# Refining a minibinder against a tRNA methyltransferase

An arginine on a surface loop stands out at this binding site, offering a long, positively charged side chain beside a mixed patch of hydrophobic and polar residues. It belongs to the target, tRNA (guanine-N(7)-)-methyltransferase from Desulfoluna. The binder is a 67-residue protein with three helices.

Target sequence: MAKKKLMRYEEIHNFPNVIYTEIVDAENRIVSRNWDEHAFEKAQDTVVEIGCGRGEYCIDLARRNPHKNYVGVDLKADRLYIGALKAKEEGLTNVMFVRIRVEYLIPFLGDQKLSEAWITFPDPYNRTVNGRKRLTAGTFLDVYRHIVEPGALLHLKTDDPTLYEFSLESLKENGAEILFHTNDLYSVTEELGDATAVQTTYEKRYIKEGRLIKYIRFCLN

Starting binder: QEISLEEMEELFRRAKRRNRGKSPATLMAIFYAIMRRNGIDYSNEDDDDDDDEAWAFFSLALRLVFQ

Predicted starting complex, target first:
Amino acid sequence: MAKKKLMRYEEIHNFPNVIYTEIVDAENRIVSRNWDEHAFEKAQDTVVEIGCGRGEYCIDLARRNPHKNYVGVDLKADRLYIGALKAKEEGLTNVMFVRIRVEYLIPFLGDQKLSEAWITFPDPYNRTVNGRKRLTAGTFLDVYRHIVEPGALLHLKTDDPTLYEFSLESLKENGAEILFHTNDLYSVTEELGDATAVQTTYEKRYIKEGRLIKYIRFCLN
Amino acid sequence: QEISLEEMEELFRRAKRRNRGKSPATLMAIFYAIMRRNGIDYSNEDDDDDDDEAWAFFSLALRLVFQ
């Protein structure tokens, strides 16, 4: 089992829009860091993207919605650094990135609540034995329920039909309210805002390949 | 030297009793500190990690914090 190399304290300024959960200090000690909403220029509602990858979705959301703050969460640091660099190059001050496992968000966020959550093209974990690792499995829904504000909207976008059907069932089994869902997002006439207005390069490629983009909008209570 | 799930559950339950009234975030932080002290720290592991034992400890922690 390989552990990710931790960022040293003197190097964190190279990525000022990345929030590191653990760093190595000048004395070679591992120091944990918690959420710091003061990292954003403005105190405003904060929206999370779970599994942000290179951050294309949350960067476009941040660009479109300057009165909201966005945090992209992913485990793969190399992808996050690509997103952090792009957001910095564009001068965006309302998007930040966190390398963290979703399992650790409750203690990391502390009393901070999120106003909205996006789960975009997550790993479907299509083998049955890995179903609990799906980001819409009940244990993760419990995490989301705890970190979002009451009534917050949550969004799933996926091209995977197995994950889509699993997610509908998991939401029903875990007391979620499904507000809208479709097997084919871009065939519907309903006004869905950023769900249709924002597309990643991967999503555009899937559409060109003839894949259907599935969408679920829900809330947890 | 490997802590069992049953032994970890006892540590979590004891910690919860000592910390009555604390928020779920505080309790989870305490549980994760206990896990780390006992050699269970997957916070920075690769996303390809299939460690079922770590998952069992996380699931246990989550269940107990909301009981």

The arginine is the target's Arg101, which initially forms hydrogen bonds with the backbone of an acidic loop between binder helices 2 and 3. Helix 2 rests against the target's Tyr104, Ile106 and Pro107, while helix 3 reaches toward its Arg132, Thr139 and Val143.

All structures and effects on binding here come from computation, not experiment. Each design is built on and compared with the reference, the best design so far, beginning with the starting binder.

## Asparagine 44 to proline

This substitution in the binder's acidic loop is predicted to weaken binding. Asn44 makes a backbone hydrogen bond to the target's Arg99, but the proline design cannot be placed reliably, so its contacts are unknown. Proline restricts the backbone and may not suit the loop as it stands.

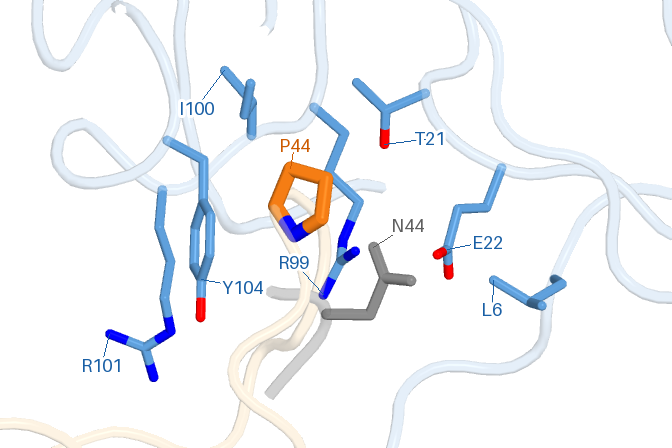
Asparagine 44 to proline, overlaid on the reference pose near the target's Arg99 and Arg101, with the old side chain gray, the new one orange and target residues blue. Throughout, dashed lines are the polar contacts of just the one model drawn; some don't hold up in repeat predictions, and the text doesn't count them.

## Phenylalanine 58 to tyrosine

The calculation disfavors tyrosine at this helix 3 position. Binder Phe58 lies against the target's Glu103, and the new design has no dependable pose. Tyrosine adds only a hydroxyl, which suggests that the spot lacks either room or a hydrogen-bonding partner for it.

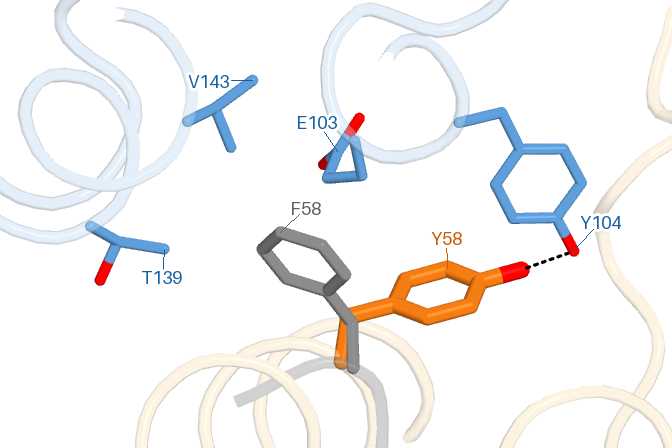
Phenylalanine 58 to tyrosine, with the target's Glu103, Thr139 and Val143.

## Asparagine 44 to alanine

Alanine at binder position 44 is computed to be unfavorable, and the pose is uncertain. Alanine has the backbone groups needed for the bond to the target's Arg99, so that contact does not explain the result. Asparagine may help shape this version of the loop. The starting binder remains the reference.

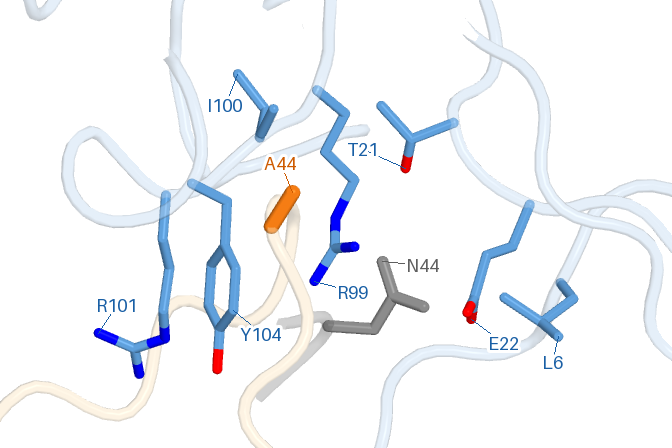
Asparagine 44 to alanine, overlaid on the reference pose beside the target's Arg99, Arg101 and Tyr104.

## Proline 24 to tryptophan

Tryptophan here is predicted to weaken binding. Pro24, early in binder helix 2, touches the target's His146. No trustworthy arrangement emerges for the new design; the large indole may crowd that contact, or the helix may benefit from proline's rigidity.

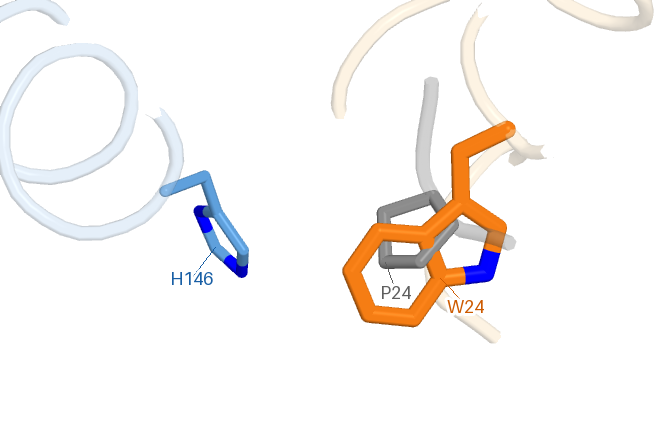
Proline 24 to tryptophan, beside the target's His146.

## Alanine 25 to arginine, glutamate 45 to aspartate, serine 59 to lysine and leucine 62 to valine

Together these substitutions are disfavored by the calculation and leave the pose unresolved. In the reference, binder Ala25 fits against the target's Ile106 and Gly110, and binder Leu62 against its Thr139 and Val143. Binder Glu45 and Ser59 only graze the target. Arginine could overfill the first contact and valine underfill the second, but the effects cannot be separated.

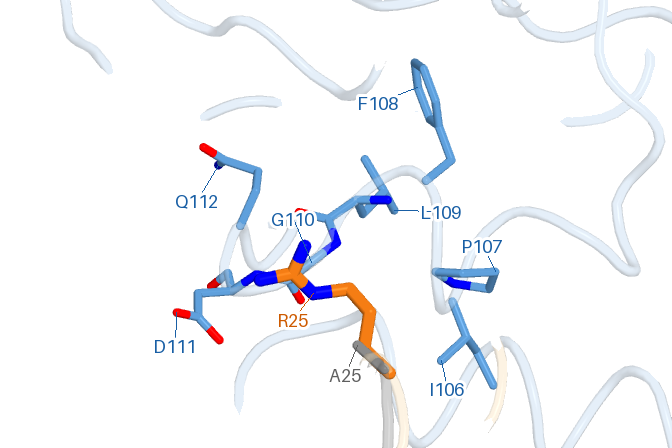
Alanine 25 to arginine, overlaid on the reference pose near the target's Ile106, Pro107 and Gly110.

## Alanine 25 to leucine and aspartate 46 to histidine

This pair is computed to be unfavorable, with no reliable pose. Leucine adds bulk where binder Ala25 approaches the target's Gly110. Binder Asp46 bonds through its backbone to the target's Arg101, and histidine removes a negative charge near that arginine. Either could be costly, and neither is kept.

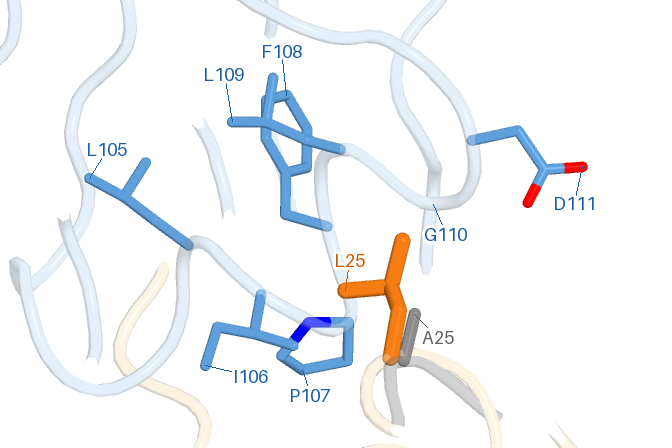
Alanine 25 to leucine, overlaid on the reference pose beside the target's Ile106 and Gly110.

## Tyrosine 32 to phenylalanine, arginine 36 to lysine, glutamate 45 to glutamine and aspartate 52 to glutamate

These substitutions are predicted to strengthen binding, and the design becomes the reference. In binder helix 2, Phe32 gives up tyrosine's hydrogen bond to the backbone of the target's Glu103, but its ring lies against Glu103, Tyr104 and Pro107. Binder Lys36 bonds to the backbone of the target's Ile23, whereas the arginine had no lasting contact.

Binder Gln45 turns a glancing contact into a backbone hydrogen bond with the target's Arg99. In helix 3, Glu52 forms a salt bridge with the target's Arg132, which aspartate, one carbon shorter, only brushed. The gains apparently outweigh the losses, which include binder Tyr42's backbone bond to the target's Arg101, though no single substitution can be credited.

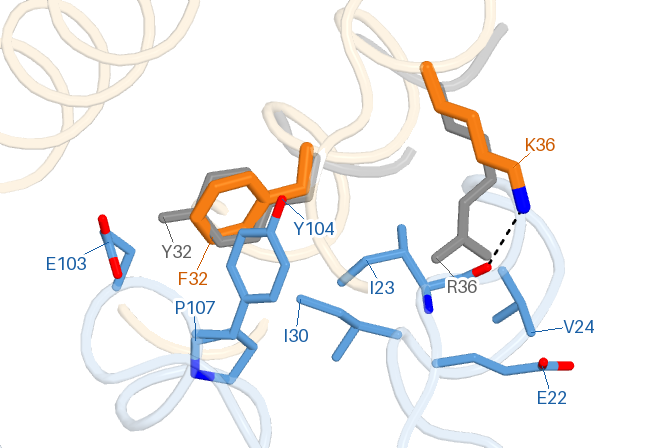
Tyrosine 32 to phenylalanine and arginine 36 to lysine, with the target's Ile23, Glu103, Tyr104 and Pro107.

## Phenylalanine 58 to tyrosine, leucine 62 to phenylalanine and phenylalanine 66 to methionine

The calculation strongly disfavors this remodeling of binder helix 3. The original side chains form a hydrophobic stripe: Phe58 meets the target's Glu103, Leu62 its Thr139 and Val143, and Phe66 its Ile106 and His146. The new design cannot be positioned with confidence. Tyr58 was already unfavorable alone, and reshaping its neighbors may disturb the fit further.

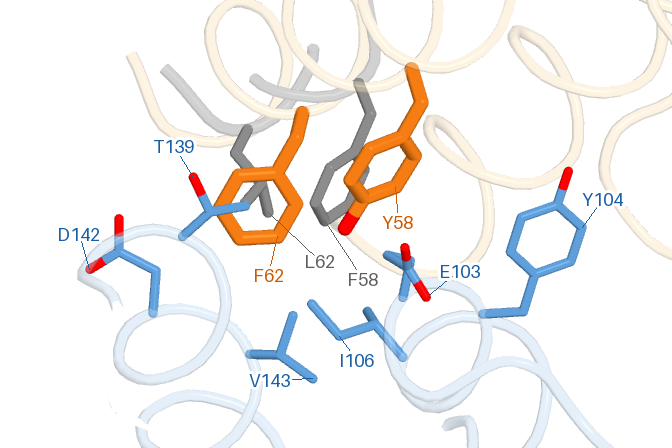
Leucine 62 to phenylalanine and phenylalanine 58 to tyrosine, near the target's Glu103, Thr139 and Val143.

## Phenylalanine 58 to methionine

Methionine in place of binder Phe58 is predicted to weaken binding, and the pose is in doubt. It is hydrophobic but flexible, with no flat ring to lay against the target's Glu103. Taken with the tyrosine result, this suggests a preference for a ring without a polar tip.

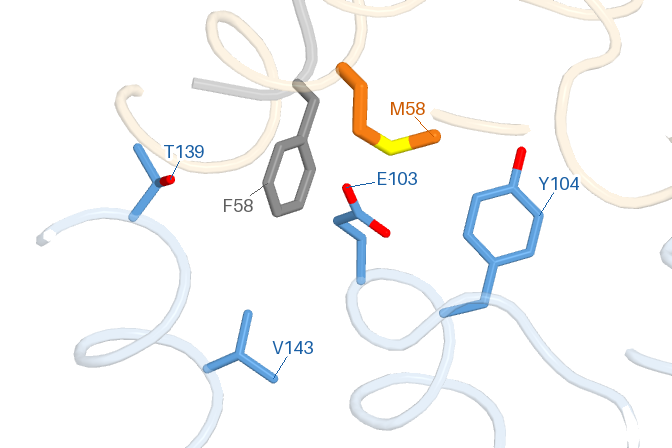
Phenylalanine 58 to methionine, with the target's Glu103, Thr139 and Val143.

## Tryptophan 55 to phenylalanine

The smaller ring is favored by the calculation and enters the reference. Binder Trp55, in helix 3, contacts the target's Arg132 and Thr139. Phenylalanine keeps both and also meets the target's Phe140, so it probably settles more easily into this space. Because the substitution is made alone, the predicted gain belongs to it.

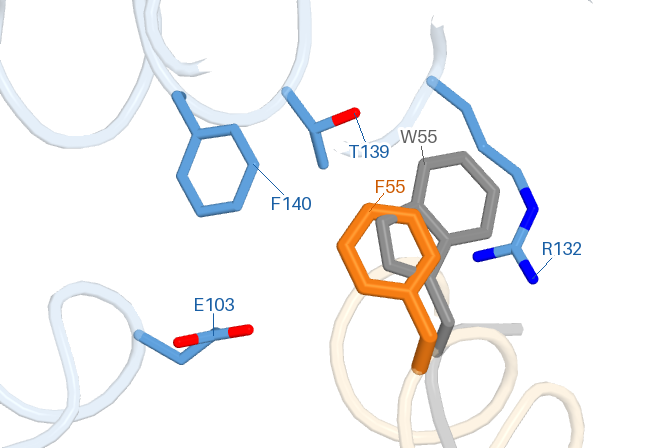
Tryptophan 55 to phenylalanine, among the target's Arg132, Thr139 and Phe140.

## Proline 24 to asparagine, alanine 33 to phenylalanine, tyrosine 42 to aspartate and phenylalanine 58 to glutamate

This combination is computed to be highly unfavorable and yields no credible pose. Binder Pro24 and Ala33 make only faint contacts in the reference. Binder Tyr42, however, hydrogen bonds to the target's Arg101 and Glu103 and rests on both and on Tyr104, while binder Phe58 now covers the target's Glu103, Thr139 and Val143. Replacing both rings with acids probably removes packing and brings repelling charges close to Glu103.

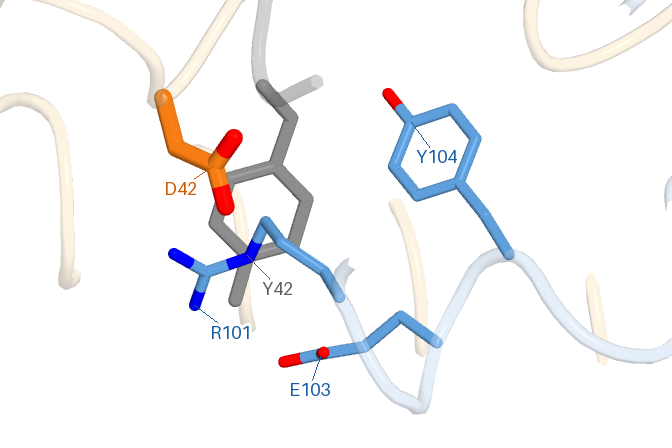
Tyrosine 42 to aspartate, overlaid on the reference pose beside the target's Arg101, Glu103 and Tyr104.

## Asparagine 44 to proline

On the updated reference, this substitution is again predicted to weaken binding. Binder Pro44 makes a backbone hydrogen bond to the target's Arg99, which Asn44 now scarcely reaches. Its neighbors lose out: binder Tyr42 gives up hydrogen bonds to the target's Arg101 and Glu103, and binder Ser43 its backbone bond to the target's Tyr104. The local gain seems to pull the rest of the loop out of place.

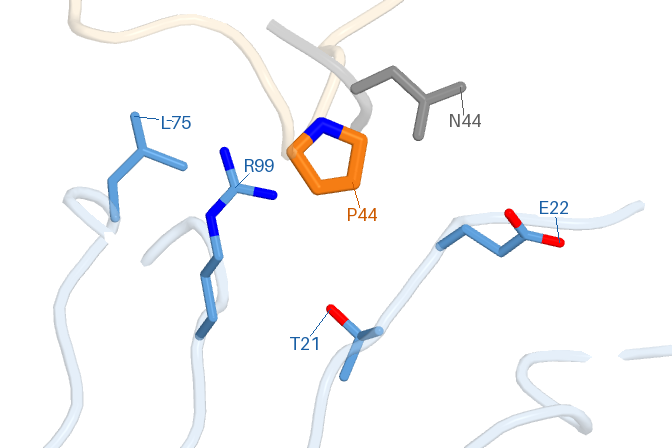
Asparagine 44 to proline, near the target's Thr21, Glu22 and Arg99.

## Alanine 25 to isoleucine, aspartate 50 to leucine, phenylalanine 58 to leucine and leucine 62 to histidine

A large loss of binding is predicted for these substitutions, and their contacts cannot be established. Isoleucine enlarges binder position 25 against the target's Ile106 and Gly110, and Leu50 cannot make aspartate's salt bridge with the target's Lys133. In binder helix 3, position 58 loses its ring and position 62 turns polar beside the target's Thr139 and Val143. Any of these could contribute, and all are discarded.

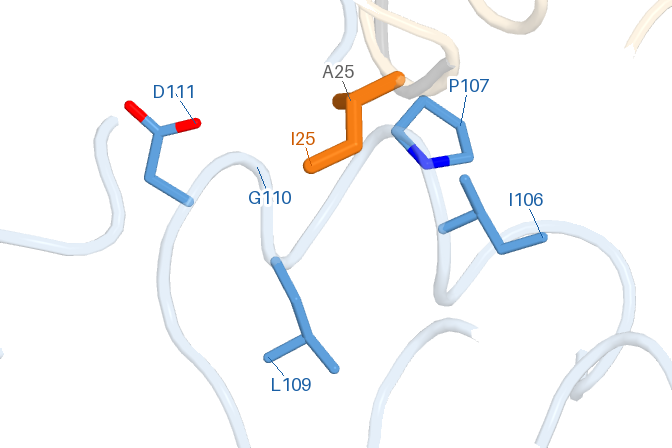
Alanine 25 to isoleucine, overlaid on the reference pose near the target's Ile106, Pro107 and Gly110.

## Serine 43 to glycine, asparagine 44 to proline and aspartate 46 to serine

The calculation favors these loop substitutions, and all three carry forward. The pose shifts. Binder Gly43 loses serine's backbone bonds to the target's Arg99 and Tyr104, but Pro44, replacing a loosely engaged asparagine, nestles against the target's Ile23 and Tyr104 and bonds backbone to backbone with Arg101. Binder Ser46 also gains a backbone bond to Arg101, where aspartate had only fleeting target contacts.

Nearby, binder Gln45 bonds to the backbone of the target's Thr21 and Arg99. Binder Tyr42 trades packing on the target's Tyr104 for a backbone bond to it, and binder Phe58 leaves the target's Val143. Since proline alone was disfavored on the same reference, the gain depends on one or both companions. Plausibly, flexible glycine lets the loop turn so that the rigid proline finds a seat.

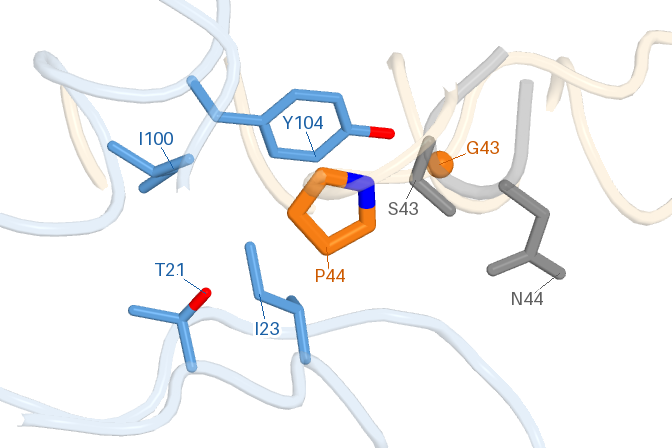
Asparagine 44 to proline and serine 43 to glycine, with the old binder overlaid on the new pose near the target's Ile23 and Tyr104.

## Aspartate 51 to asparagine and serine 59 to lysine

This pair is computed to be favorable and joins the reference. Binder Asn51, like the aspartate, only skims the target's Arg132. In helix 3, Lys59 lies against the target's Thr139, which serine hardly reached, although binder Tyr42 loses a hydrogen bond to the target's Arg101. Lysine's long carbon chain may supply useful packing, but trimming the loop's negative charge could also matter. Lys59 appeared earlier in a disfavored group, a reminder that a group's outcome does not judge each member.

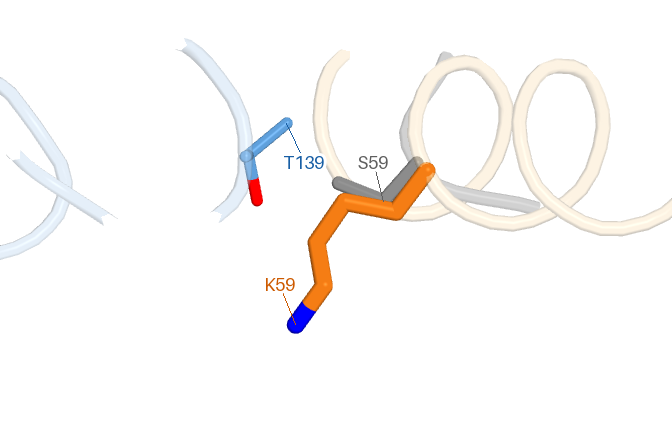
Serine 59 to lysine, beside the target's Thr139.

## Glutamate 10 to arginine and arginine 20 to lysine

Predicted binding is essentially unchanged by these substitutions, and the reference stays. Binder position 10, in helix 1, and position 20, in the following loop, have no persistent target contact before or after, which likely explains why even a charge reversal matters little.

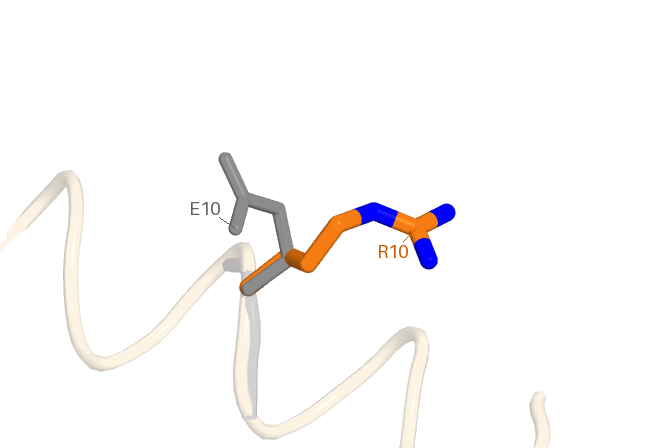
Glutamate 10 to arginine, with no target residue close enough to draw.

## Leucine 5 to threonine, arginine 20 to lysine and glutamine 67 to glutamate

The calculation is about neutral on these substitutions, so they are not adopted. The positions lie in binder helix 1, the loop after it and the C-terminus, and neither the old nor the new residues engage the target steadily.

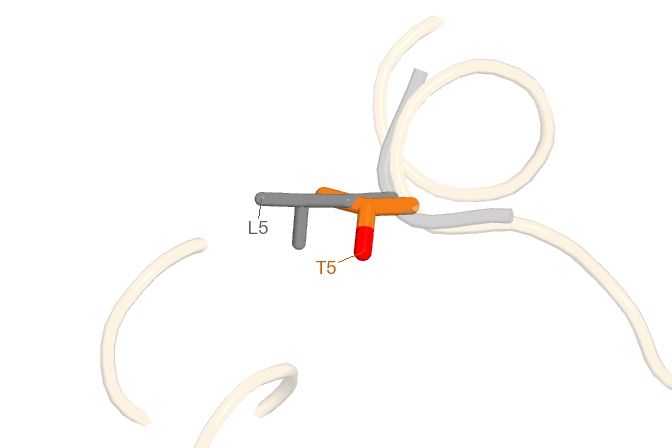
Leucine 5 to threonine, with no target residue near enough to show.

## The resulting binder

The best design is the one that gained Asn51 and Lys59, and it also carries Phe32, Lys36, Gly43, Pro44, Gln45, Ser46, Glu52 and Phe55. It is predicted to bind far more strongly than the starting binder, with a confidently modeled interface.

Final sequence: QEISLEEMEELFRRAKRRNRGKSPATLMAIFFAIMKRNGIDYGPQSDDDDNEEAFAFFKLALRLVFQ

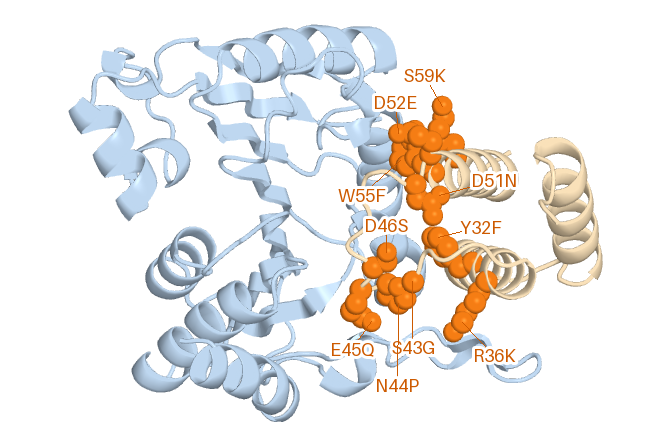
The final complex, with the target pale blue, the binder pale orange and side chains that differ from the start as orange spheres.

## What this target wants

The predictions favor a nonpolar face on binder helix 2: small Ala25 against the target's Ile106 and Gly110, with Met28 and Phe32 around its Pro107. On helix 3 they favor phenylalanine at 55 and 58, beside the target's Thr139, and retain Phe66 against its Ile106 and His146. Lys59 adds a long side chain over Thr139.

In the binder loop, the favored arrangement keeps aromatic Tyr42 by the target's Glu103 and follows it with Gly43, Pro44, Gln45 and Ser46, which together hold the target's Arg99, Arg101 and Tyr104. Complementary charges complete the model: binder Asp49, Asp50 and Glu52 pair with the target's Arg101, Lys133 and Arg132, respectively, and binder Arg37 with its Asp25.

The calculations argue against tyrosine or methionine at binder position 58, tryptophan at 24, and proline or alanine at 44 without neighboring changes. Larger residues at 25, replacements for Leu62 and acids at 42 or 58 also warrant caution, though they were disfavored only in combinations. The changes tested away from the interface offer no predicted gain.